# Designing a minibinder against transcription factor E

The target is the HTH TFE/IIEalpha-type domain of Methanobrevibacter smithii transcription factor E: DDPLVKSLLTNVVEDESNLPIVQALIDGVETDEAIAEKTEIKLNIVRKILYKLYDMGLATYKRSKDPETQWFTYSWKFEEQEVI

The starting design is a three-helix, 63-residue minibinder: NNSPEEVFTEAVDRLVFSTPLRMAEQAEAEGGGKVDDDALDAVFSDENMNRLIPEAERIVAAQ

This is the structural model for those sequences.
């Protein structure tokens, strides 16, 4: 809602075309793959933006390990409450 | 106030996320301000990210 917040987010996401990534997080889409599918933005870009959001304190994550593949997966959430 | 395990995990994850960001910045600098999409795919691939975790763990443990 706040124009200053939108301007900050646009800077973090590098371009207004990437703002849907943030909206998907706010809507509760938790994985980078699901975000990429919903937004039609490439997975590498989605990941870069998520990591930048985390670095800025605007996103948090939970790490999980798939016991069959041994790969870690991350569930992401938009960090609205950290502004308090 | 953080337990040693929480401090360790946070330090590892910070390296895991920041390393591909630095790699992308390096590639951009070497490419004159532009980075190839295939290079971004490699930097942020599941394969690369999952290899980074044990490397980050070793780095953090050495501190």
């Amino acid at each position: 809602d706040d124009p200053l917040v939108k301007s900050l987010l646009t800077n973090v996401v590098e371009d207004e075309s990437n703002l849907p990534i943030v909206q998907a997080l706010i809507d509760g889409v938790e994985t980078d793959e699901a975000i990429a599918e919903k937004t039609e933005i490439k997975l590498n870009i989605v990941r870069k933006i998520l990591y930048k959001l985390y670095d800025m304190g605007l996103a948090t994550y939970k790490r999980s390990k798939d016991p069959e593949t041994q790969w870690f997966t991350y569930s992401w959430k938009f960090e609205e409450q950290e502004v308090i | 106030n953080n337990s040693p395990e929480e401090v360790f995990t946070e330090a590892v994850d910070r390296l895991v996320f920041s390393t591909p960001l630095r790699m992308a910045e390096q590639a951009e600098a070497e490419g004159g301000g532009k980075v190839d999409d295939d290079a971004l795919d490699a930097v942020f691939s599941d394969e690369n990210m999952n290899r980074l975790i044990p490397e980050a763990e070793r780095i953090v443990a050495a501190q």

The target site combines aromatic residues (Y51, Y54, Y61, W71, F72, Y74, W76) with basic ones (K42, R47, K48, K52, R63). Binder helix 1 sets F17 among the aromatics, helix 2 lies against target N44, and helix 3 reaches target W71 and F72 on a strand.

All structures and binding effects here are computed, and only experiments could confirm them. Each candidate is built on and compared with the current lead, initially the starting design.

## Contacts with the target's strands and helix

The first candidate, V12E+N50W, is predicted to be deleterious. In the lead, binder V12 grazes target R63 and binder N50 rests against target W71. Tryptophan may be too bulky there, but the complex cannot be modelled reliably, and either swap could be responsible.

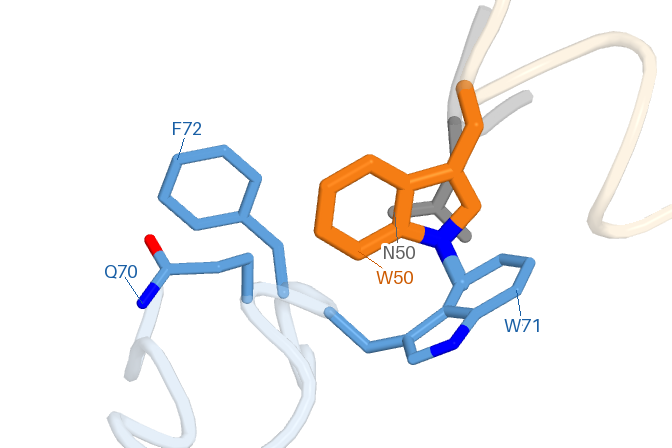
N50W near target Q70, W71 and F72, with the old side chain in gray, the new one in orange and target residues in blue. Dashes in these pictures mark polar contacts in a single prediction; the discussion ignores those that don't recur across predictions.

F44Y+E47R is predicted to be neutral and is not kept. Either ring at binder position 44 lies against target N44, R47, K48 and Y51, and the backbone hydrogen bond to target R47 persists, so the added hydroxyl seems to matter little. Binder position 47 only brushes target W71 with either charge.

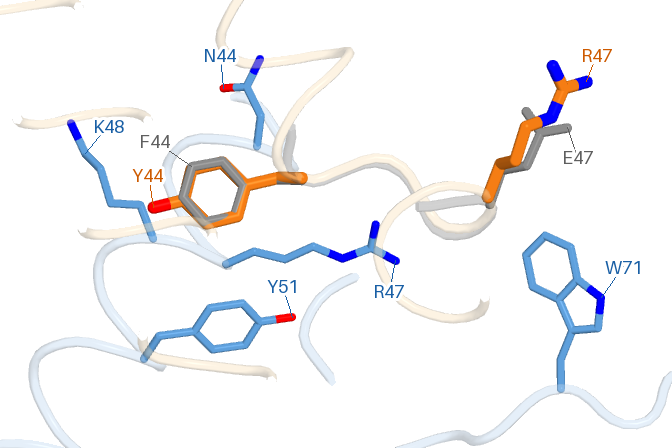
F44Y and E47R with target N44, R47, K48, Y51 and W71.

For D41T+I53Y, the prediction is strongly harmful. Binder D41 in helix 2 originally hydrogen bonds to target N44, and I53 in helix 3 contacts target F72. Threonine may miss that bond and tyrosine may crowd the strand, though there is no dependable pose to check either idea.

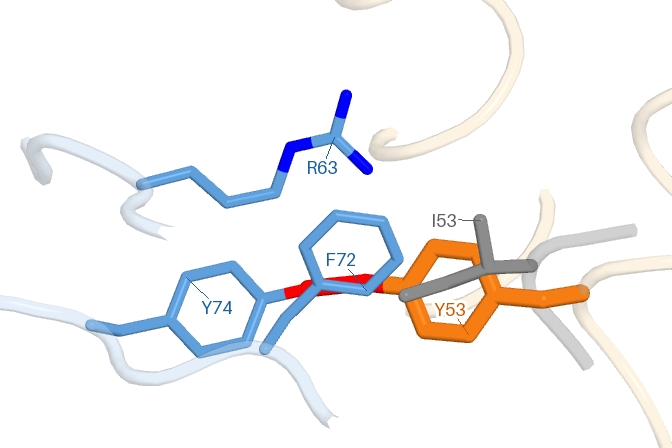
I53Y beside target R63, F72 and Y74.

V12E+D13K is predicted to be harmful. Binder D13 hydrogen bonds to target Y61 and forms a salt bridge with target R63, which lysine would probably repel. The new pose is uncertain, and V12E, shared with the first candidate, may also contribute.

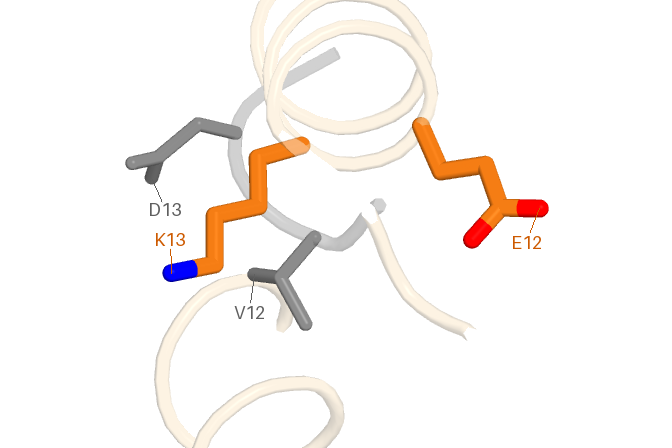
D13K and V12E, with the old binder overlaid on the new pose and no target residues drawn.

## Around target Y51

P20M+E47R is predicted to be beneficial and becomes the current lead. Binder M20 contacts target Y51 as proline did, while binder R47 has no stable partner in this model. Binder E10 and R14 gain hydrogen bonds to target Y54, and binder M49 shifts from target Y51 to Y74. Proline lacks the backbone NH that a helix uses for hydrogen bonding, so replacing it plausibly lets helix 1 sit better. The earlier neutral result with E47R also points toward P20M, without isolating it.

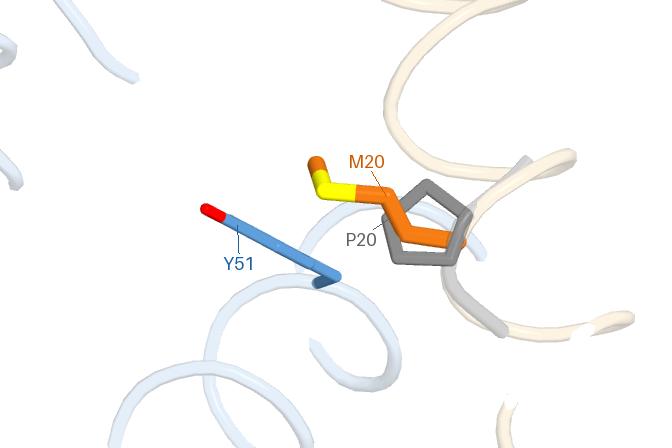
P20M against target Y51.

A29K+G31A+F44Y comes out neutral in the prediction, so the lead stands. Binder positions 29 and 31, late in helix 1, make no lasting target contact. Binder Y44 keeps the phenylalanine's contacts. A hydrogen bond appears between binder N50 and the backbone of target F72, while the one from binder R14 to target Y54 disappears.

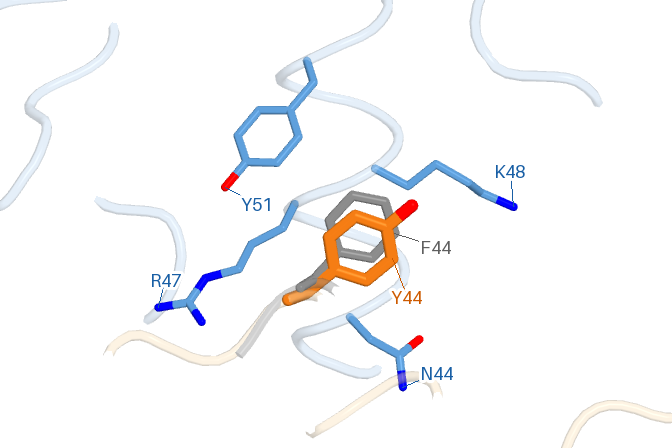
F44Y among target N44, R47, K48 and Y51.

A27L+F44Y+E55I is predicted to be harmless but is not adopted. Binder positions 27 and 55 stay out of the interface. The same exchange of hydrogen bonds occurs, perhaps with gain and loss cancelling.

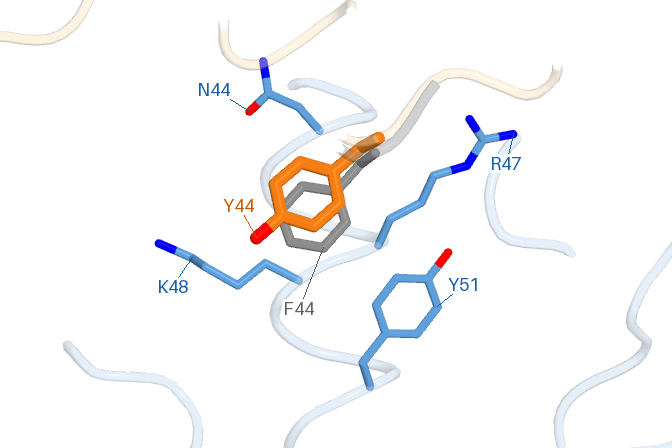
F44Y facing target N44, R47, K48 and Y51.

The candidate V7I+V12A+D36S+F44Y is predicted to be neutral and is set aside. Binder positions 7 and 36 do not engage the target, and A12 skims target R63 as valine did. Binder N50 again bonds to the target F72 backbone, while binder R14 trades its hydrogen bond to target Y54 for a salt bridge with target D55.

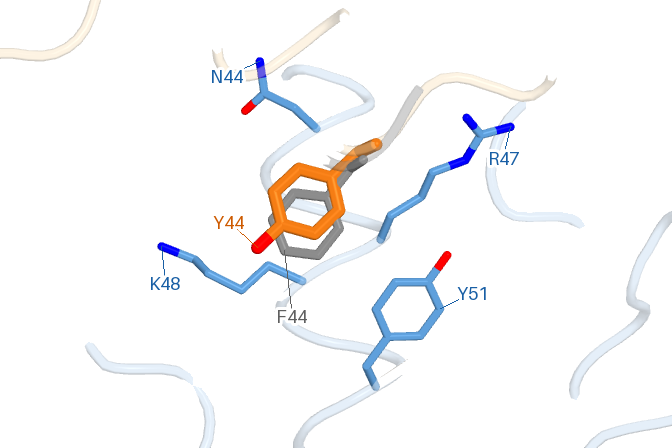
F44Y with target N44, R47, K48 and Y51 around it.

## Target N44, R47 and R63

T9I+D41N is predicted to be harmless, leaving the lead unchanged. Binder I9 leans on target R63 like the threonine before it. Binder N41 retains the hydrogen bond to target N44, suggesting that this position needs suitable polar geometry more than a charge.

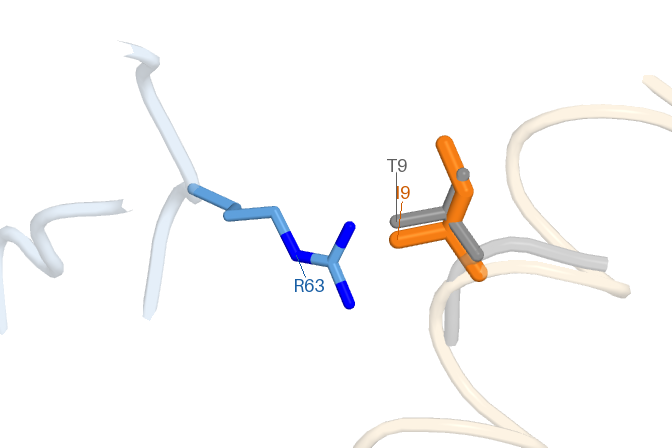
T9I beside target R63.

D46N+M49G, in helix 3, is predicted to be deleterious. At binder position 46, a salt bridge to target R47 becomes an ordinary hydrogen bond. Binder G49 loses methionine's contact with target Y74, and binder R14 leaves target Y54. The missing charge and glycine's poor helix propensity are both plausible causes.

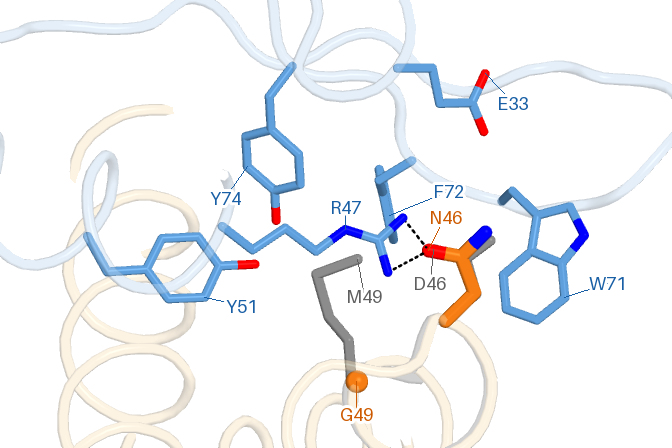
D46N and M49G with target E33, R47, Y51, W71, F72 and Y74.

A27L+A29K+D36S+F44Y is predicted to be slightly helpful, and all four swaps enter the current lead. Only binder Y44 touches the target, with its usual partners. Each swap has appeared in a neutral candidate, but here the bond from binder N50 to the target F72 backbone arrives without losses elsewhere, which may explain the small gain.

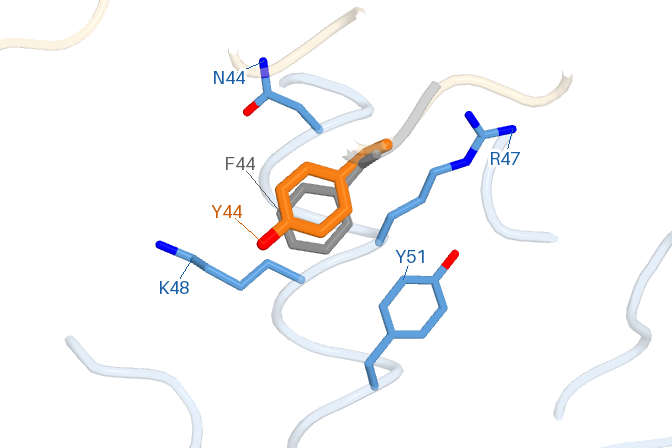
F44Y alongside target N44, R47, K48 and Y51.

## The target's lysines and aromatic cluster

L21A+D37W+R47V+I53V is predicted to be severely deleterious. In the lead, binder L21 nestles against target K48, Y51 and K52, and binder D37 pairs with target K42 and hydrogen bonds to target N44. Binder R47 now contacts target W71, and binder I53 meets target F72. Shrinking three side chains and removing a salt bridge could undermine all three helices' contacts, but no trustworthy pose emerges to apportion blame.

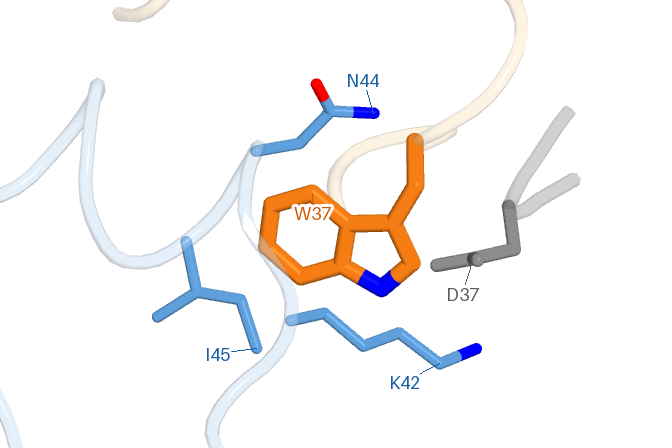
D37W near target K42, N44 and I45.

With D13E+F17I+L40H, the predicted effect is very harmful. Binder F17 normally touches target Y51, Y54, Y61, Y74 and W76, a cluster that isoleucine probably cannot span. Glutamate keeps the charge of binder D13 but may overshoot its partners, target Y61, R63 and Y74. Histidine also replaces the leucine lying against target N44. The binder cannot be placed reliably, so these explanations remain guesses.

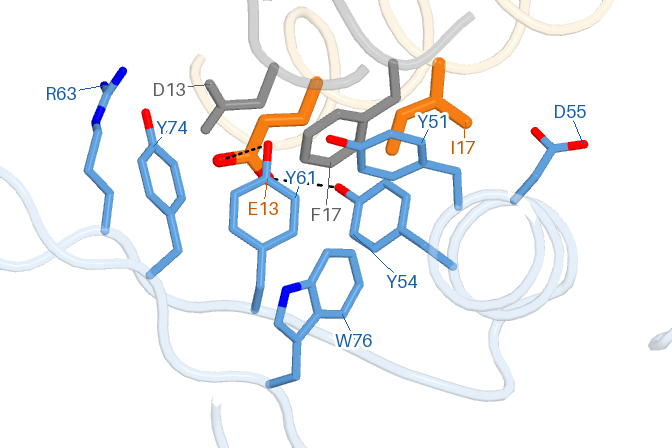
F17I and D13E with target Y51, Y54, D55, Y61, R63, Y74 and W76.

N2P+V12A+M49A is predicted to be beneficial and takes over as the current lead. None of the new residues holds a target contact, and methionine's contact with target Y74 is gone. However, binder N50 now also presses against target F72, and binder I53 reaches target R63. A small, helix-friendly alanine may let helix 3 settle closer, although the three swaps are not separated. Losing methionine alone therefore seems an unlikely explanation for D46N+M49G.

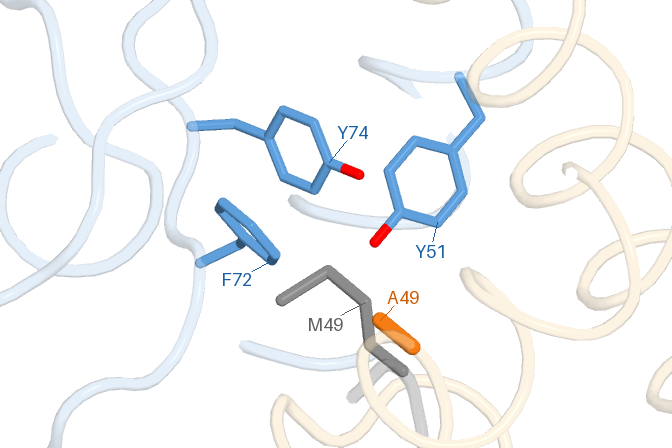
M49A near target Y51, F72 and Y74.

## Target Y54, W71 and the edges of the site

R14I+D41T is predicted to be strongly deleterious. Binder I14 hardly reaches target Y54, where arginine rested, and binder T41 loses the hydrogen bond to target N44. Binder F17 also slips off target Y54, and binder L21 off target K48 and K52. Both candidates containing D41T fare badly, casting suspicion on this short, branched side chain, though it is never tested alone.

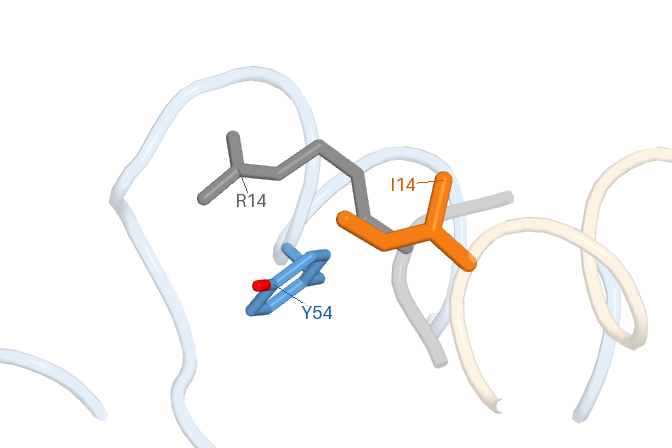
R14I beside target Y54.

The prediction for Y44F+R47E+N50Q+E55I is very harmful. Binder F44 keeps the same partners and I55 has none, but binder E47 largely withdraws from target W71. Binder Q50, one methylene longer than asparagine, loses both packing and the backbone hydrogen bond at target F72, and binder D13 loses target Y74. A poorer fit along that strand is a reasonable inference, despite new salt bridges elsewhere.

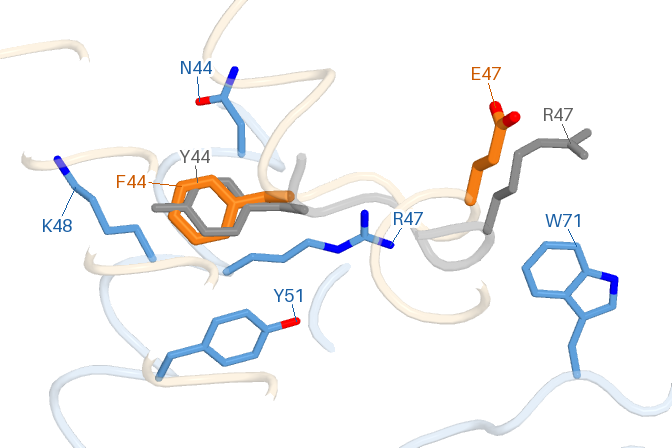
Y44F and R47E with target N44, R47, K48, Y51 and W71.

D38K+A39T+V43I is predicted to be deleterious. These helix 2 positions have no persistent target contact before or after, so the contacts do not explain the result. Two β-branched replacements might alter the helix or its packing, or lysine might suit the basic site poorly.

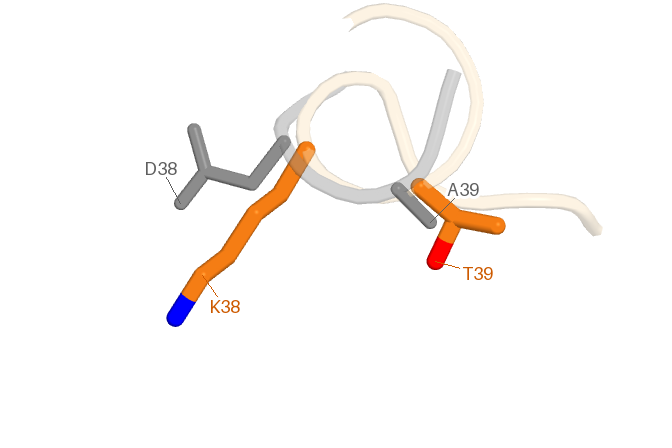
D38K and A39T, with no target residues drawn.

## The whole interface

The best design carries N2P+V12A+P20M+A27L+A29K+D36S+F44Y+E47R+M49A. It is predicted to be far better than the start, with moderate confidence in the modelled interface.

Its sequence is: NPSPEEVFTEAADRLVFSTMLRMAEQLEKEGGGKVSDDALDAVYSDRNANRLIPEAERIVAAQ

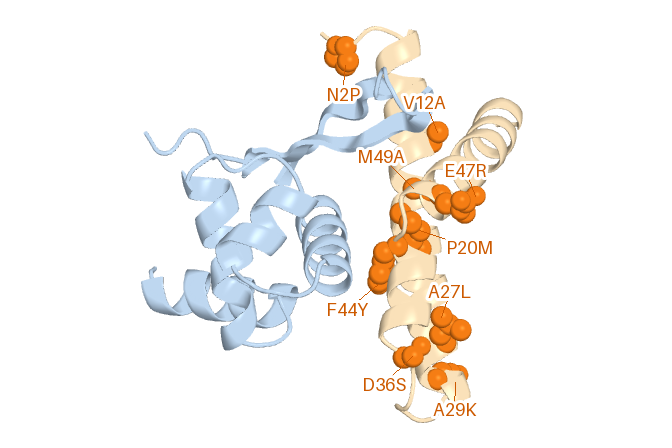
The final complex, with the target in pale blue, the binder in pale orange and side chains that differ from the start as orange spheres.

The predictions favor a binder with a nonpolar center: F17 in the target's aromatic cluster, M20 and L21 against target Y51, and either phenylalanine or tyrosine at binder position 44. Around it, the favored designs keep binder D13, D37 and D46 opposite target R63, K42 and R47, respectively. Binder position 41 takes aspartate or asparagine to bond with target N44, and binder E10 and R14 meet target Y54. Along target W71 and F72, the preferred combination is binder R47, N50 and I53, with alanine at 49.

The predictions disfavor candidates that shrink binder F17 or L21, enlarge N50 or I53, alter D13, or introduce glutamate at 12, threonine at 41 or glycine at 49. They also suggest avoiding proline at position 20. Because every candidate combines swaps, these preferences are firmer for the combinations than for any single residue.